An arginine set between two prolines marks one edge of this site on a YCII-related domain-containing protein from an Actinomycetes bacterium. A helix, parts of two strands and a second, acidic loop make up the rest. The binder was an antibody Fv. All structures and outcomes here are model predictions, untested by experiment.

Target: MNRTLDEGEAAATMPRFACFLRPPTSDPRPVSAEVLAAHTAYLHQLLADGRLVAAGLLDDPREGLMVFDAVDLEHARAIAAADPAVADGGRQAIVRQWNVEIERSRETTSPT

Starting binder: VH: EVQLVESGGGLVKPGGSLRLSCAASGYTDDFFNIHWVRQAPGKGLEWIGYITMSSGSTHYNEKFKTRFTISVDKAKNSAYLQMNSLRAEDTAVYYCTRSLGWRLIFDYWGQGTLVTVSS VL: DIQMTQSPSSLSASVGDRVTITCRASEDIYGYLAWYQQKPGKVPKLLIYDADTLQTGVPSRFSGTGSGTDYTLTISSLQPEDVATYFCQQDYGYPLTFGQGTKLEIK

Predicted starting complex, target first:
């Protein structure tokens, strides 16, 4: 018997967000190696926290996409703004809620 | 220390196929990309494409996309370049190189393996 | 595709000379530029990235400058071990492309 009701309950699926990262139009220069290292560490933190679904480059090597779960759009924008590359100003974040209608079966790991 | 070692080069006839290997060691990062770059004798460098070792995701120079395939074996920490329908102009030294993070610049290079395509 | 054009194709200079090599992109690349050194019989080695940032372990006589389409590699005082072919490379857009190389020799 589970000691808490949380272990026996199905967790609600958190809203999912797509966050596009692109160079600012006014200053498209590369971010520093220090900022890129901090950005990579932030992505690993999001992955370890169970928030990050996937991240990688798009068909333009200056542009990235990260997909993550958050409680709402305001929270998703805060996650994006905390990215060192965004805080530095070297990348701009475009955050969109993604209503996932069709996907491959997720692994059975409970989010709680 | 990161090390990259290519193998599988040799002589092949036009229209033939060859598979190159790139064994990687000494790396610790999840954003480890292996690129293939070639250098024809006395010529410059030409980028073929890359694979992200952790995910198997690839990106190709469109010039090679129909004849060349990049793959990974994570258990062996190795990337591969499958080359099909080889032509004389594919004669080159083939390097595997590394890029790290979201920048596509090459901080480690293997020693290269020579591919010669001739009758 | 972004074409990278280097000048000169070859260059001969004396030890101690200031040497400049240029790289021109067919469109603005905003500092997404790396320089590589390939010594005779050796593999390429990263010297400079982001147009002006020295890779760890590269001697301070090497420097990079430039913006937009025009970039320059400078060796402030040429040394005998700097005999090599030098390549620029952009990572602003796919496909990744290299300049054709500049062969540097000692007079």
């Amino acid at each position: 018997m589970n000691r808490t009701l949380d272990e026996g309950e199905a967790a609600a699926t958190m809203p999912r967000f797509a966050c596009f990262l692109r160079p600012p139009t006014s200053d498209p220069r590369p971010v520093s190696a220090e900022v890129l290292a901090a950005h990579t560490a932030y992505l690993h933190q999001l992955l370890a926290d169970g928030r990050l679904v996937a991240a990688g480059l798009l068909d333009d090597p200056r542009e990235g996409l990260m997909v993550f779960d958050a409680v709402d759009l305001e929270h998703a924008r805060a996650i994006a703004a905390a990215d060192p590359a965004v805080a530095d100003g070297g990348r701009q974040a475009i955050v969109r809620q993604w209503n996932v209608e069709i996907e491959r079966s997720r692994e059975t790991t409970s989010p709680t | 220390e990161v090390q990259l070692v290519e193998s599988g080069g040799g002589l092949v006839k036009p229209g033939g196929s060859l598979r190159l290997s790139c064994a990687a060691s000494g790396y610790t990062d999840d954003f480890f990309n292996i690129h293939w770059v070639r250098q024809a004798p006395g010529k410059g460098l030409e980028w073929i494409g890359y694979i992200t070792m952790s995910s198997g995701s690839t990106h190709y120079n469109e010039k090679f996309k129909t004849r060349f395939t990049i793959s990974v074996d994570k258990a062996k920490n190795s990337a591969y370049l499958q080359m099909n329908s080889l032509r004389a102009e594919d004669t080159a030294v083939y390097y595997c190189t590394r890029s790290l993070g979201w920048r596509l610049i090459f901080d480690y290079w293997g020693q290269g393996t020579l591919v010669t395509v001739s009758s | 595709d972004i074409q990278m054009t280097q000048s000169p194709s070859s260059l001969s200079a004396s030890v101690g000379d200031r040497v400049t090599i240029t790289c021109r992109a067919s469109e603005d690349i905003y500092g997404y530029l790396a320089w590589y050194q390939q010594k005779p019989g050796k593999v390429p080695k990263l010297l400079i990235y982001d147009a002006d940032t020295l890779q760890t372990g590269v001697p301070s006589r090497f420097s990079g400058t430039g913006s937009g389409t025009d970039y320059t590699l400078t060796i402030s005082s040429l040394q005998p071990e700097d005999v090599a072919t030098y390549f620029c490379q952009q990572d602003y857009g796919y496909p990744l492309t290299f300049g054709q190389g500049t062969k540097l020799e000692i007079k």

Binder residues are marked HC (heavy chain) or LC (light chain) and numbered sequentially along each chain. Unmarked residues belong to the target.

## Candidate 1

Valine in place of LC Tyr32, with alanine in place of LC Tyr94, left a much weaker predicted binder. In CDR-L1, LC Tyr32 had hydrogen-bonded to the Pro28 backbone and lain against Arg29, Pro30 and Arg62. In CDR-L3, LC Tyr94 had covered Asp59 and Pro61. Without these rings, the binder could not be placed reliably.

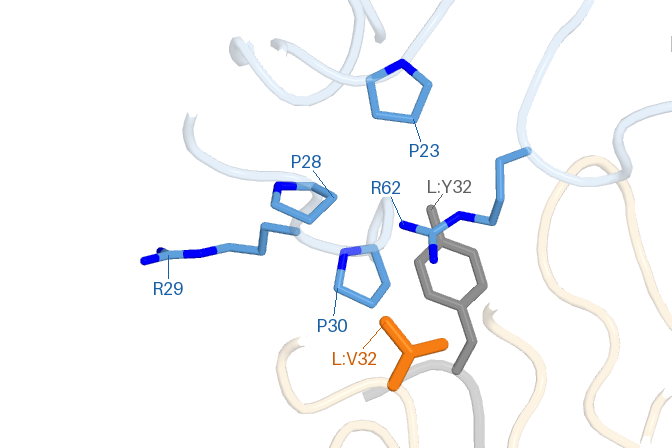
Valine (orange) in place of LC Tyr32 (gray), with target residues including Pro28, Pro30 and Arg62 in blue. Dashes in these pictures mark polar contacts in a single prediction; the discussion ignores those that don't recur across predictions.

## Candidate 2

Histidine in place of HC Phe31, phenylalanine in place of LC Tyr30 and leucine in place of LC Tyr92 seemed highly unfavorable to predicted binding. The original residues had met Thr40, Pro28 and Arg62 respectively, the last through hydrogen bonds as well. No dependable pose emerged to show which change mattered.

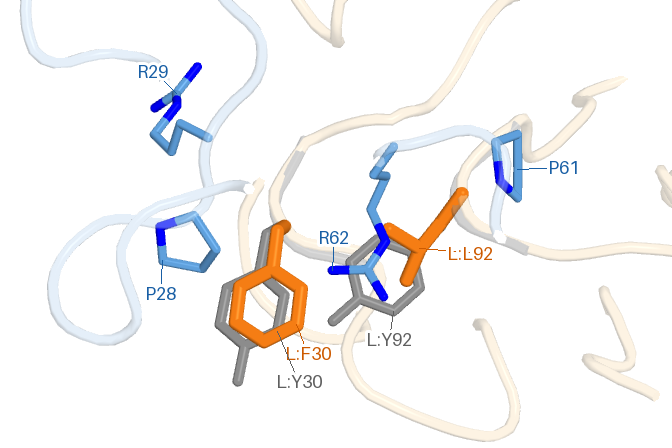
Phenylalanine in place of LC Tyr30 and leucine in place of LC Tyr92, laid onto the earlier pose near Pro28 and Arg62.

## Candidate 3

Histidine in place of LC Tyr32 and glutamate in place of LC Gly93 were modeled next, and appeared to impair binding severely. The pose was uncertain. Histidine may have been too short to reach the Pro28 backbone, and glutamate, replacing a glycine that grazed Pro61, may have been repelled by Asp59 and Asp60.

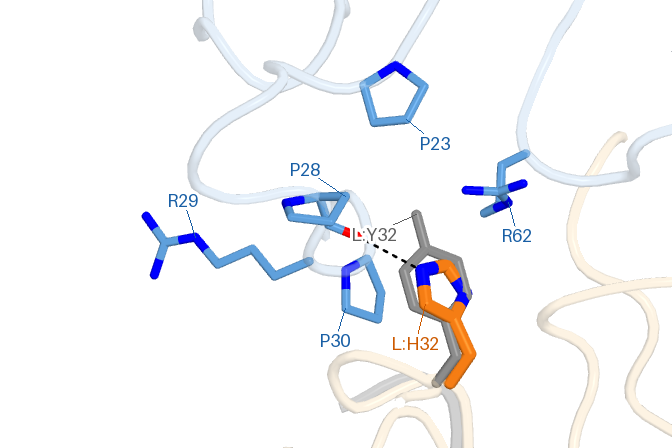
Histidine in place of LC Tyr32, near Pro28, Pro30 and Arg62.

## Candidate 4

Glutamine in place of HC Arg103, tyrosine in place of HC Ile105 and serine in place of LC Tyr94 gave far looser predicted binding. In CDR-H3, HC Arg103 had rested against Pro30 and Leu36, while HC Ile105 had no consistent target contact. Serine could hardly replace the ring over Asp59 and Pro61, but with no trustworthy pose the cause stayed open.

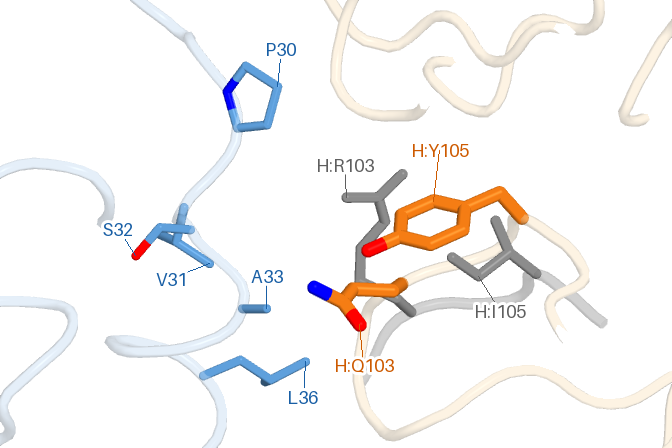
Glutamine in place of HC Arg103 and tyrosine in place of HC Ile105, with Pro30, Ala33 and Leu36.

## Candidate 5

With glutamine in place of HC Arg103 and tyrosine in place of LC Asp91, binding was predicted to strengthen. The glutamine kept Leu36 and gave up Pro30, while the tyrosine only brushed Pro61, as the aspartate had. These contacts did not explain the gain, though shedding charges at the interface may have helped. Both mutations were carried forward.

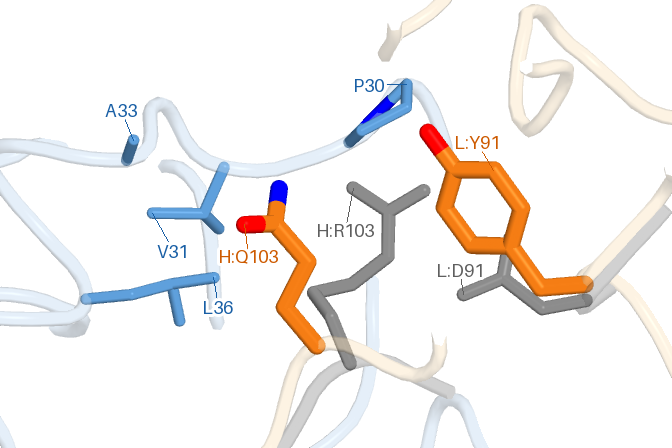
Glutamine in place of HC Arg103 and tyrosine in place of LC Asp91, with Pro30 and Leu36.

## Candidate 6

The variant with serine in place of LC Gly93 and methionine in place of LC Tyr94 had lower predicted affinity than the best design so far. Serine stayed at the margin of Pro61. Methionine reached Pro61 but lost Asp59, suggesting that a flexible chain covered this loop less well than a flat ring.

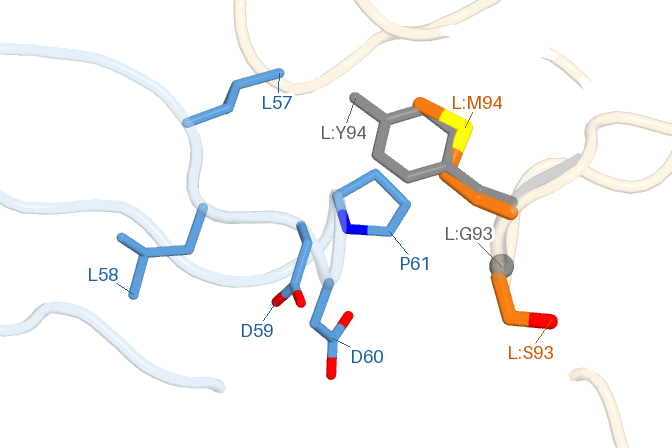
Methionine in place of LC Tyr94 and serine in place of LC Gly93, beside Asp59 and Pro61.

## Candidate 7

Aspartate in place of LC Gly31, serine in place of LC Gly93 and phenylalanine in place of LC Tyr94 made a stronger predicted binder. Where glycine had skimmed Pro30, aspartate met both Pro30 and Arg29, plausibly complementing the arginine's charge. Phenylalanine spanned Asp59, Asp60 and Pro61, and serine remained peripheral. LC Tyr92 lost a hydrogen bond to Arg62 but kept the one from its own backbone. All three mutations were kept, their separate contributions unknown.

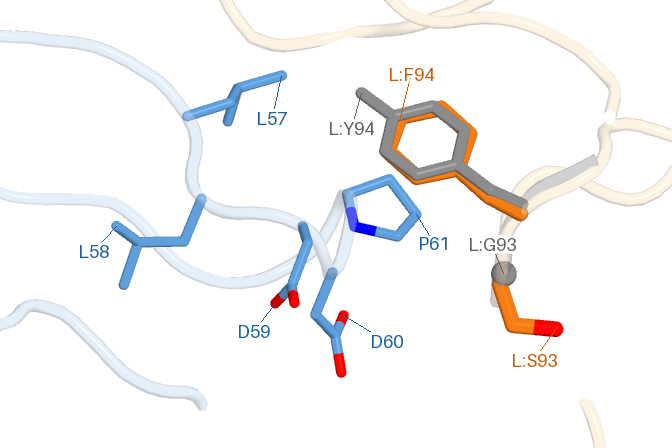
Phenylalanine in place of LC Tyr94 and serine in place of LC Gly93, beside Asp59, Asp60 and Pro61.

## Candidate 8

Lysine in place of LC Tyr32 and phenylalanine in place of LC Tyr92 appeared very unfavorable to modeled binding. LC Tyr32 had been hydrogen-bonding to Arg91 and the backbone of Pro28 and Arg29. Lysine bonded to the Val31 backbone instead and retained only Pro30, its charge perhaps ill suited to the surrounding arginines. Phenylalanine stayed against Arg62 without the backbone hydrogen bond, while LC Asp31 lost Arg29 and LC Asp50 lost Pro30.

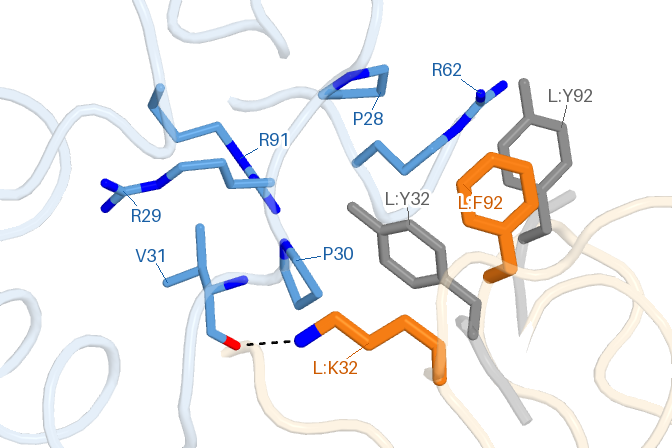
Lysine in place of LC Tyr32 and phenylalanine in place of LC Tyr92, near Pro30, Val31 and Arg62.

## Candidate 9

Modeling serine in place of HC Asp30 and leucine in place of LC Phe94 indicated impaired binding. HC Asp30, in CDR-H1, had hydrogen-bonded to His44 on the helix, which serine scarcely reached. Leucine held Pro61 but neither aspartate. A new hydrogen bond from HC Trp102 to His39 and contact between HC Leu104 and Pro61 apparently did not compensate.

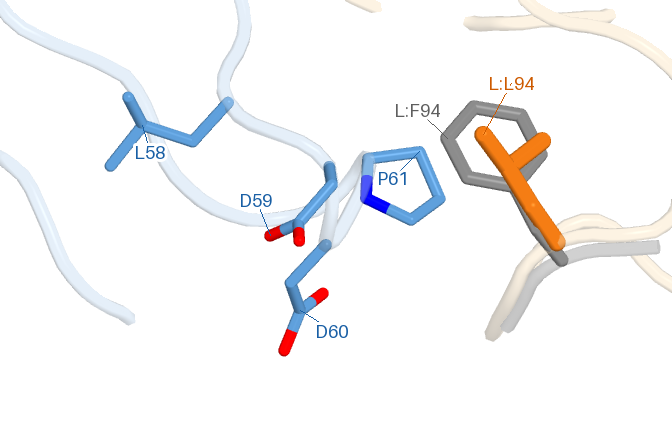
Leucine in place of LC Phe94, beside Asp59, Asp60 and Pro61.

## Candidate 10

Introducing leucine in place of HC Trp102 and tyrosine in place of LC Ser93 loosened predicted binding. The tryptophan had reached across Leu21, His39, Gly56, Leu57 and Gly64, where the glycines presumably left room for a broad ring. Leucine touched only Leu57. That loss probably outweighed the new tyrosine's contact with Asp60 and a restored hydrogen bond from LC Tyr92 to Arg62.

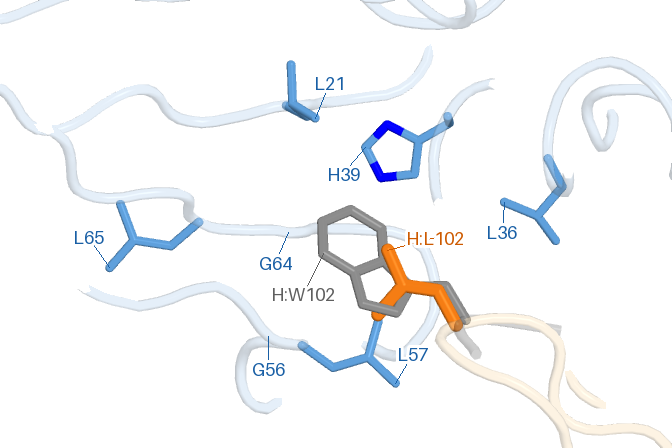
Leucine in place of HC Trp102, among Leu21, His39, Gly56, Leu57 and Gly64.

## Candidate 11

When tyrosine was put in place of HC Phe31, the interaction was predicted to strengthen. The phenylalanine no longer had a consistent target contact, whereas tyrosine settled against Thr40 and His44. No new hydrogen bond appeared, so the hydroxyl may simply have added reach and suited this polar face of the helix. As the only change, it could take the credit, and it was carried forward.

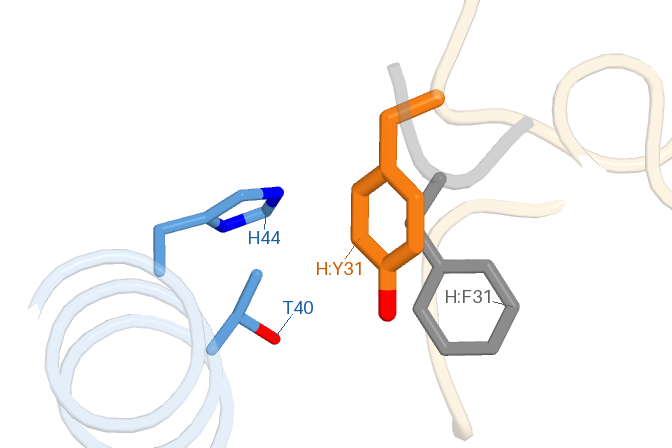
Tyrosine in place of HC Phe31, beside Thr40 and His44.

## Candidate 12

With alanine in place of HC Tyr31, phenylalanine in place of LC Tyr32 and tryptophan in place of LC Phe94, predicted affinity decreased. Alanine hardly reached Thr40 or His44. Phenylalanine still lay against Arg29, Pro30 and Arg62 but had no hydroxyl to bond with the Pro28 and Arg29 backbone. Tryptophan kept Asp59 through Pro61 and added a hydrogen bond to the Leu58 backbone, so the other two mutations were likelier causes.

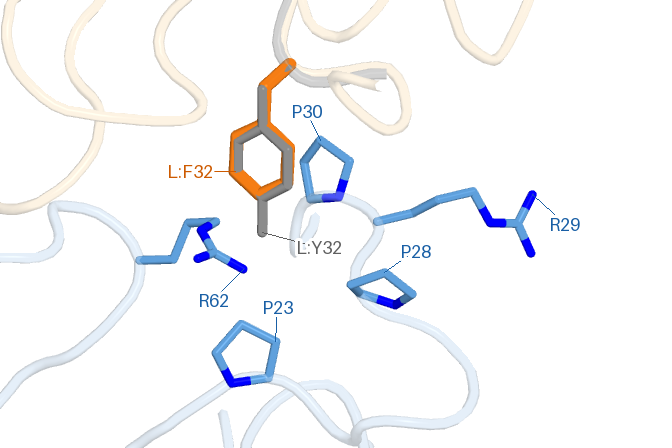
Phenylalanine in place of LC Tyr32, near Pro28, Arg29, Pro30 and Arg62.

## Candidate 13

Tyrosine in place of HC Leu104 and isoleucine in place of LC Phe94 left the binder much weaker in the prediction. Tyrosine kept Leu57 and added Pro61, but isoleucine lost Asp59 and Asp60. HC Trp102 also traded Gly64 for Leu36, and LC Asp31 lost Pro30, hinting that the bulkier CDR-H3 residue disturbed the wider fit.

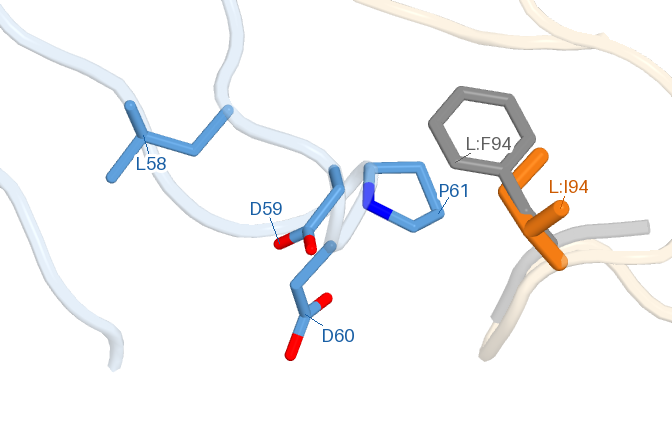
Isoleucine in place of LC Phe94, beside Asp59, Asp60 and Pro61.

## Candidate 14

Serine in place of HC Tyr31 and isoleucine in place of LC Tyr30 seemed unfavorable to predicted binding. Serine made only faint contact with Thr40 and His44, suggesting that a hydroxyl without a ring was not enough. Isoleucine preserved the contacts with Pro28 and Arg29, although nearby LC Tyr32 lost its hydrogen bond to the Arg29 backbone.

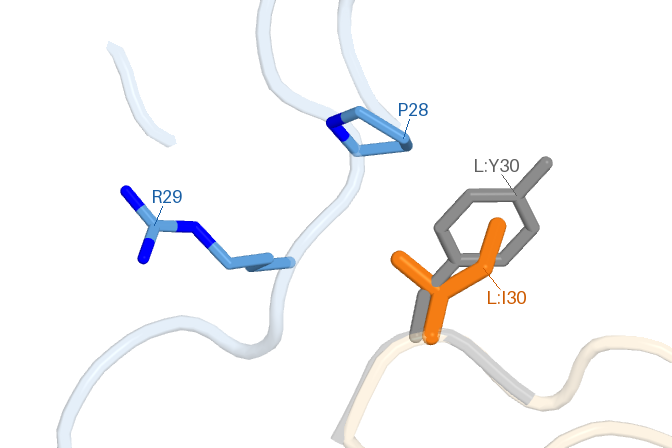
Isoleucine in place of LC Tyr30, beside Pro28 and Arg29.

## Candidate 15

Lysine in place of HC Gln103, leucine in place of LC Asp31 and methionine in place of LC Phe94 appeared to impair modeled binding. Lysine kept Leu36, added Ala33 and hydrogen-bonded to the Val31 backbone. Leucine still met Arg29 and Pro30, though without a complementary charge. Methionine again held only Pro61, and HC Trp102 exchanged Gly56 for Leu36. Any benefit from lysine was apparently outweighed.

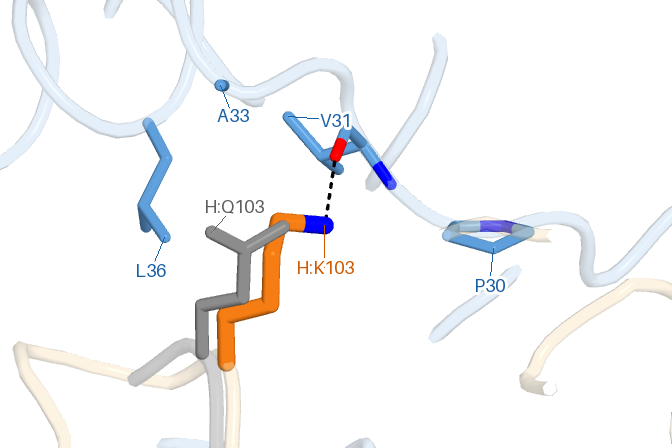
Lysine in place of HC Gln103, near Val31, Ala33 and Leu36.

## Candidate 16

Glutamate in place of HC Gln103, phenylalanine in place of LC Tyr30 and isoleucine in place of LC Phe94 produced far looser predicted binding. No reliable pose was found, leaving the fate of the contacts with Leu36, Pro28 and Arg29 unknown. A negative charge beside Leu36 and the missing ring over Pro61 were both plausible costs.

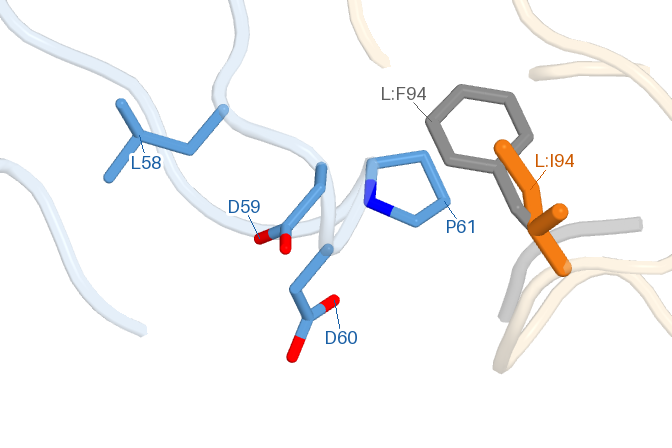
Isoleucine in place of LC Phe94, shown with Asp59, Asp60 and Pro61.

## Candidate 17

With phenylalanine in place of LC Tyr92 and tyrosine in place of LC Phe94, binding was predicted to persist about unchanged. Phenylalanine kept the contact and backbone hydrogen bond with Arg62, and tyrosine covered Asp59 through Pro61. Neither hydroxyl seemed important, which pointed to lysine as the main problem in candidate 8. The pair was not adopted.

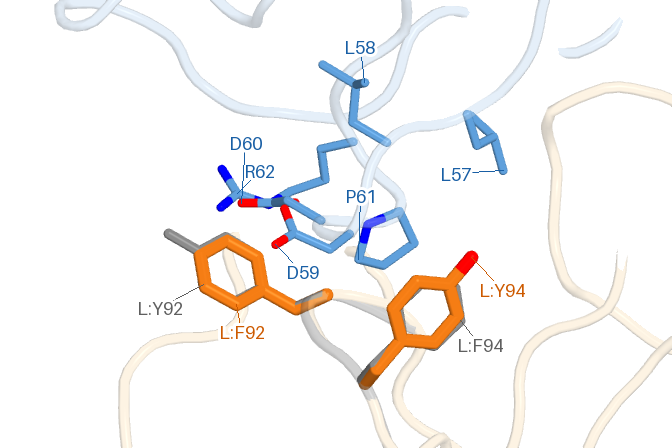
Tyrosine in place of LC Phe94 and phenylalanine in place of LC Tyr92, along Asp59 to Arg62.

## Candidate 18

The variant with tryptophan in place of LC Tyr30 and valine in place of LC Tyr32 had sharply lower predicted affinity. Tryptophan maintained contact with Pro28 and Arg29. Valine, probably too short, retained only Pro30 and made neither hydrogen bond to the target backbone. HC Tyr31 also lost Thr40, and LC Asp31 lost Pro30.

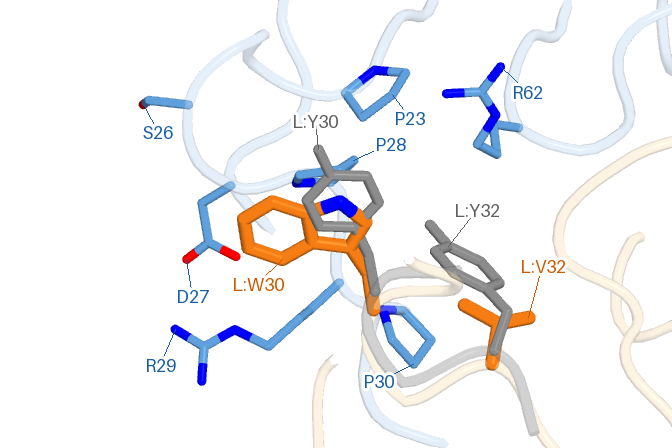
Valine in place of LC Tyr32 and tryptophan in place of LC Tyr30, near Pro28, Arg29, Pro30 and Arg62.

## The resulting design

Candidate 11 was the best overall, with a confidently modeled interface and far better predicted binding than the start. It carried HC Tyr31, HC Gln103, LC Asp31, LC Tyr91, LC Ser93 and LC Phe94.

Final binder: VH: EVQLVESGGGLVKPGGSLRLSCAASGYTDDYFNIHWVRQAPGKGLEWIGYITMSSGSTHYNEKFKTRFTISVDKAKNSAYLQMNSLRAEDTAVYYCTRSLGWQLIFDYWGQGTLVTVSS VL: DIQMTQSPSSLSASVGDRVTITCRASEDIYDYLAWYQQKPGKVPKLLIYDADTLQTGVPSRFSGTGSGTDYTLTISSLQPEDVATYFCQQYYSFPLTFGQGTKLEIK

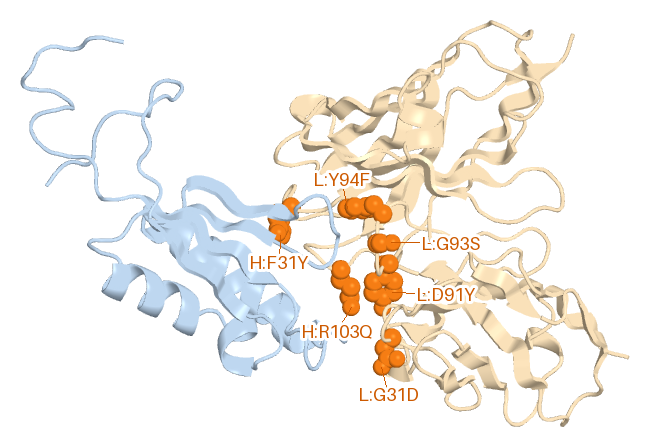
The final complex, with the target pale blue, the binder pale orange and side chains that differ from the start as orange spheres.

## What the target wants

The predictions favored aromatic side chains spread across the site. LC Tyr32 offered a ring for Arg29, Pro30 and Arg62 and a hydroxyl for the loop backbone. LC position 94 favored phenylalanine or tyrosine over Asp59 through Pro61, and either ring served at LC position 92 against Arg62. HC Trp102 spanned the surface between strands and helix, and HC Tyr31, the only gain traced to a single mutation, covered Thr40 and His44.

Around these, the favored design had HC Gln103 by Leu36, HC Leu104 by Leu57, LC Tyr30 by Pro28 and an acidic LC Asp31 by Arg29.

The predictions disfavored every candidate that replaced LC Tyr32 or HC Trp102, put a nonaromatic residue at LC position 94, or shrank HC position 31. Since those changes came alongside others, the advice to avoid them rests on the overall pattern and the contacts lost.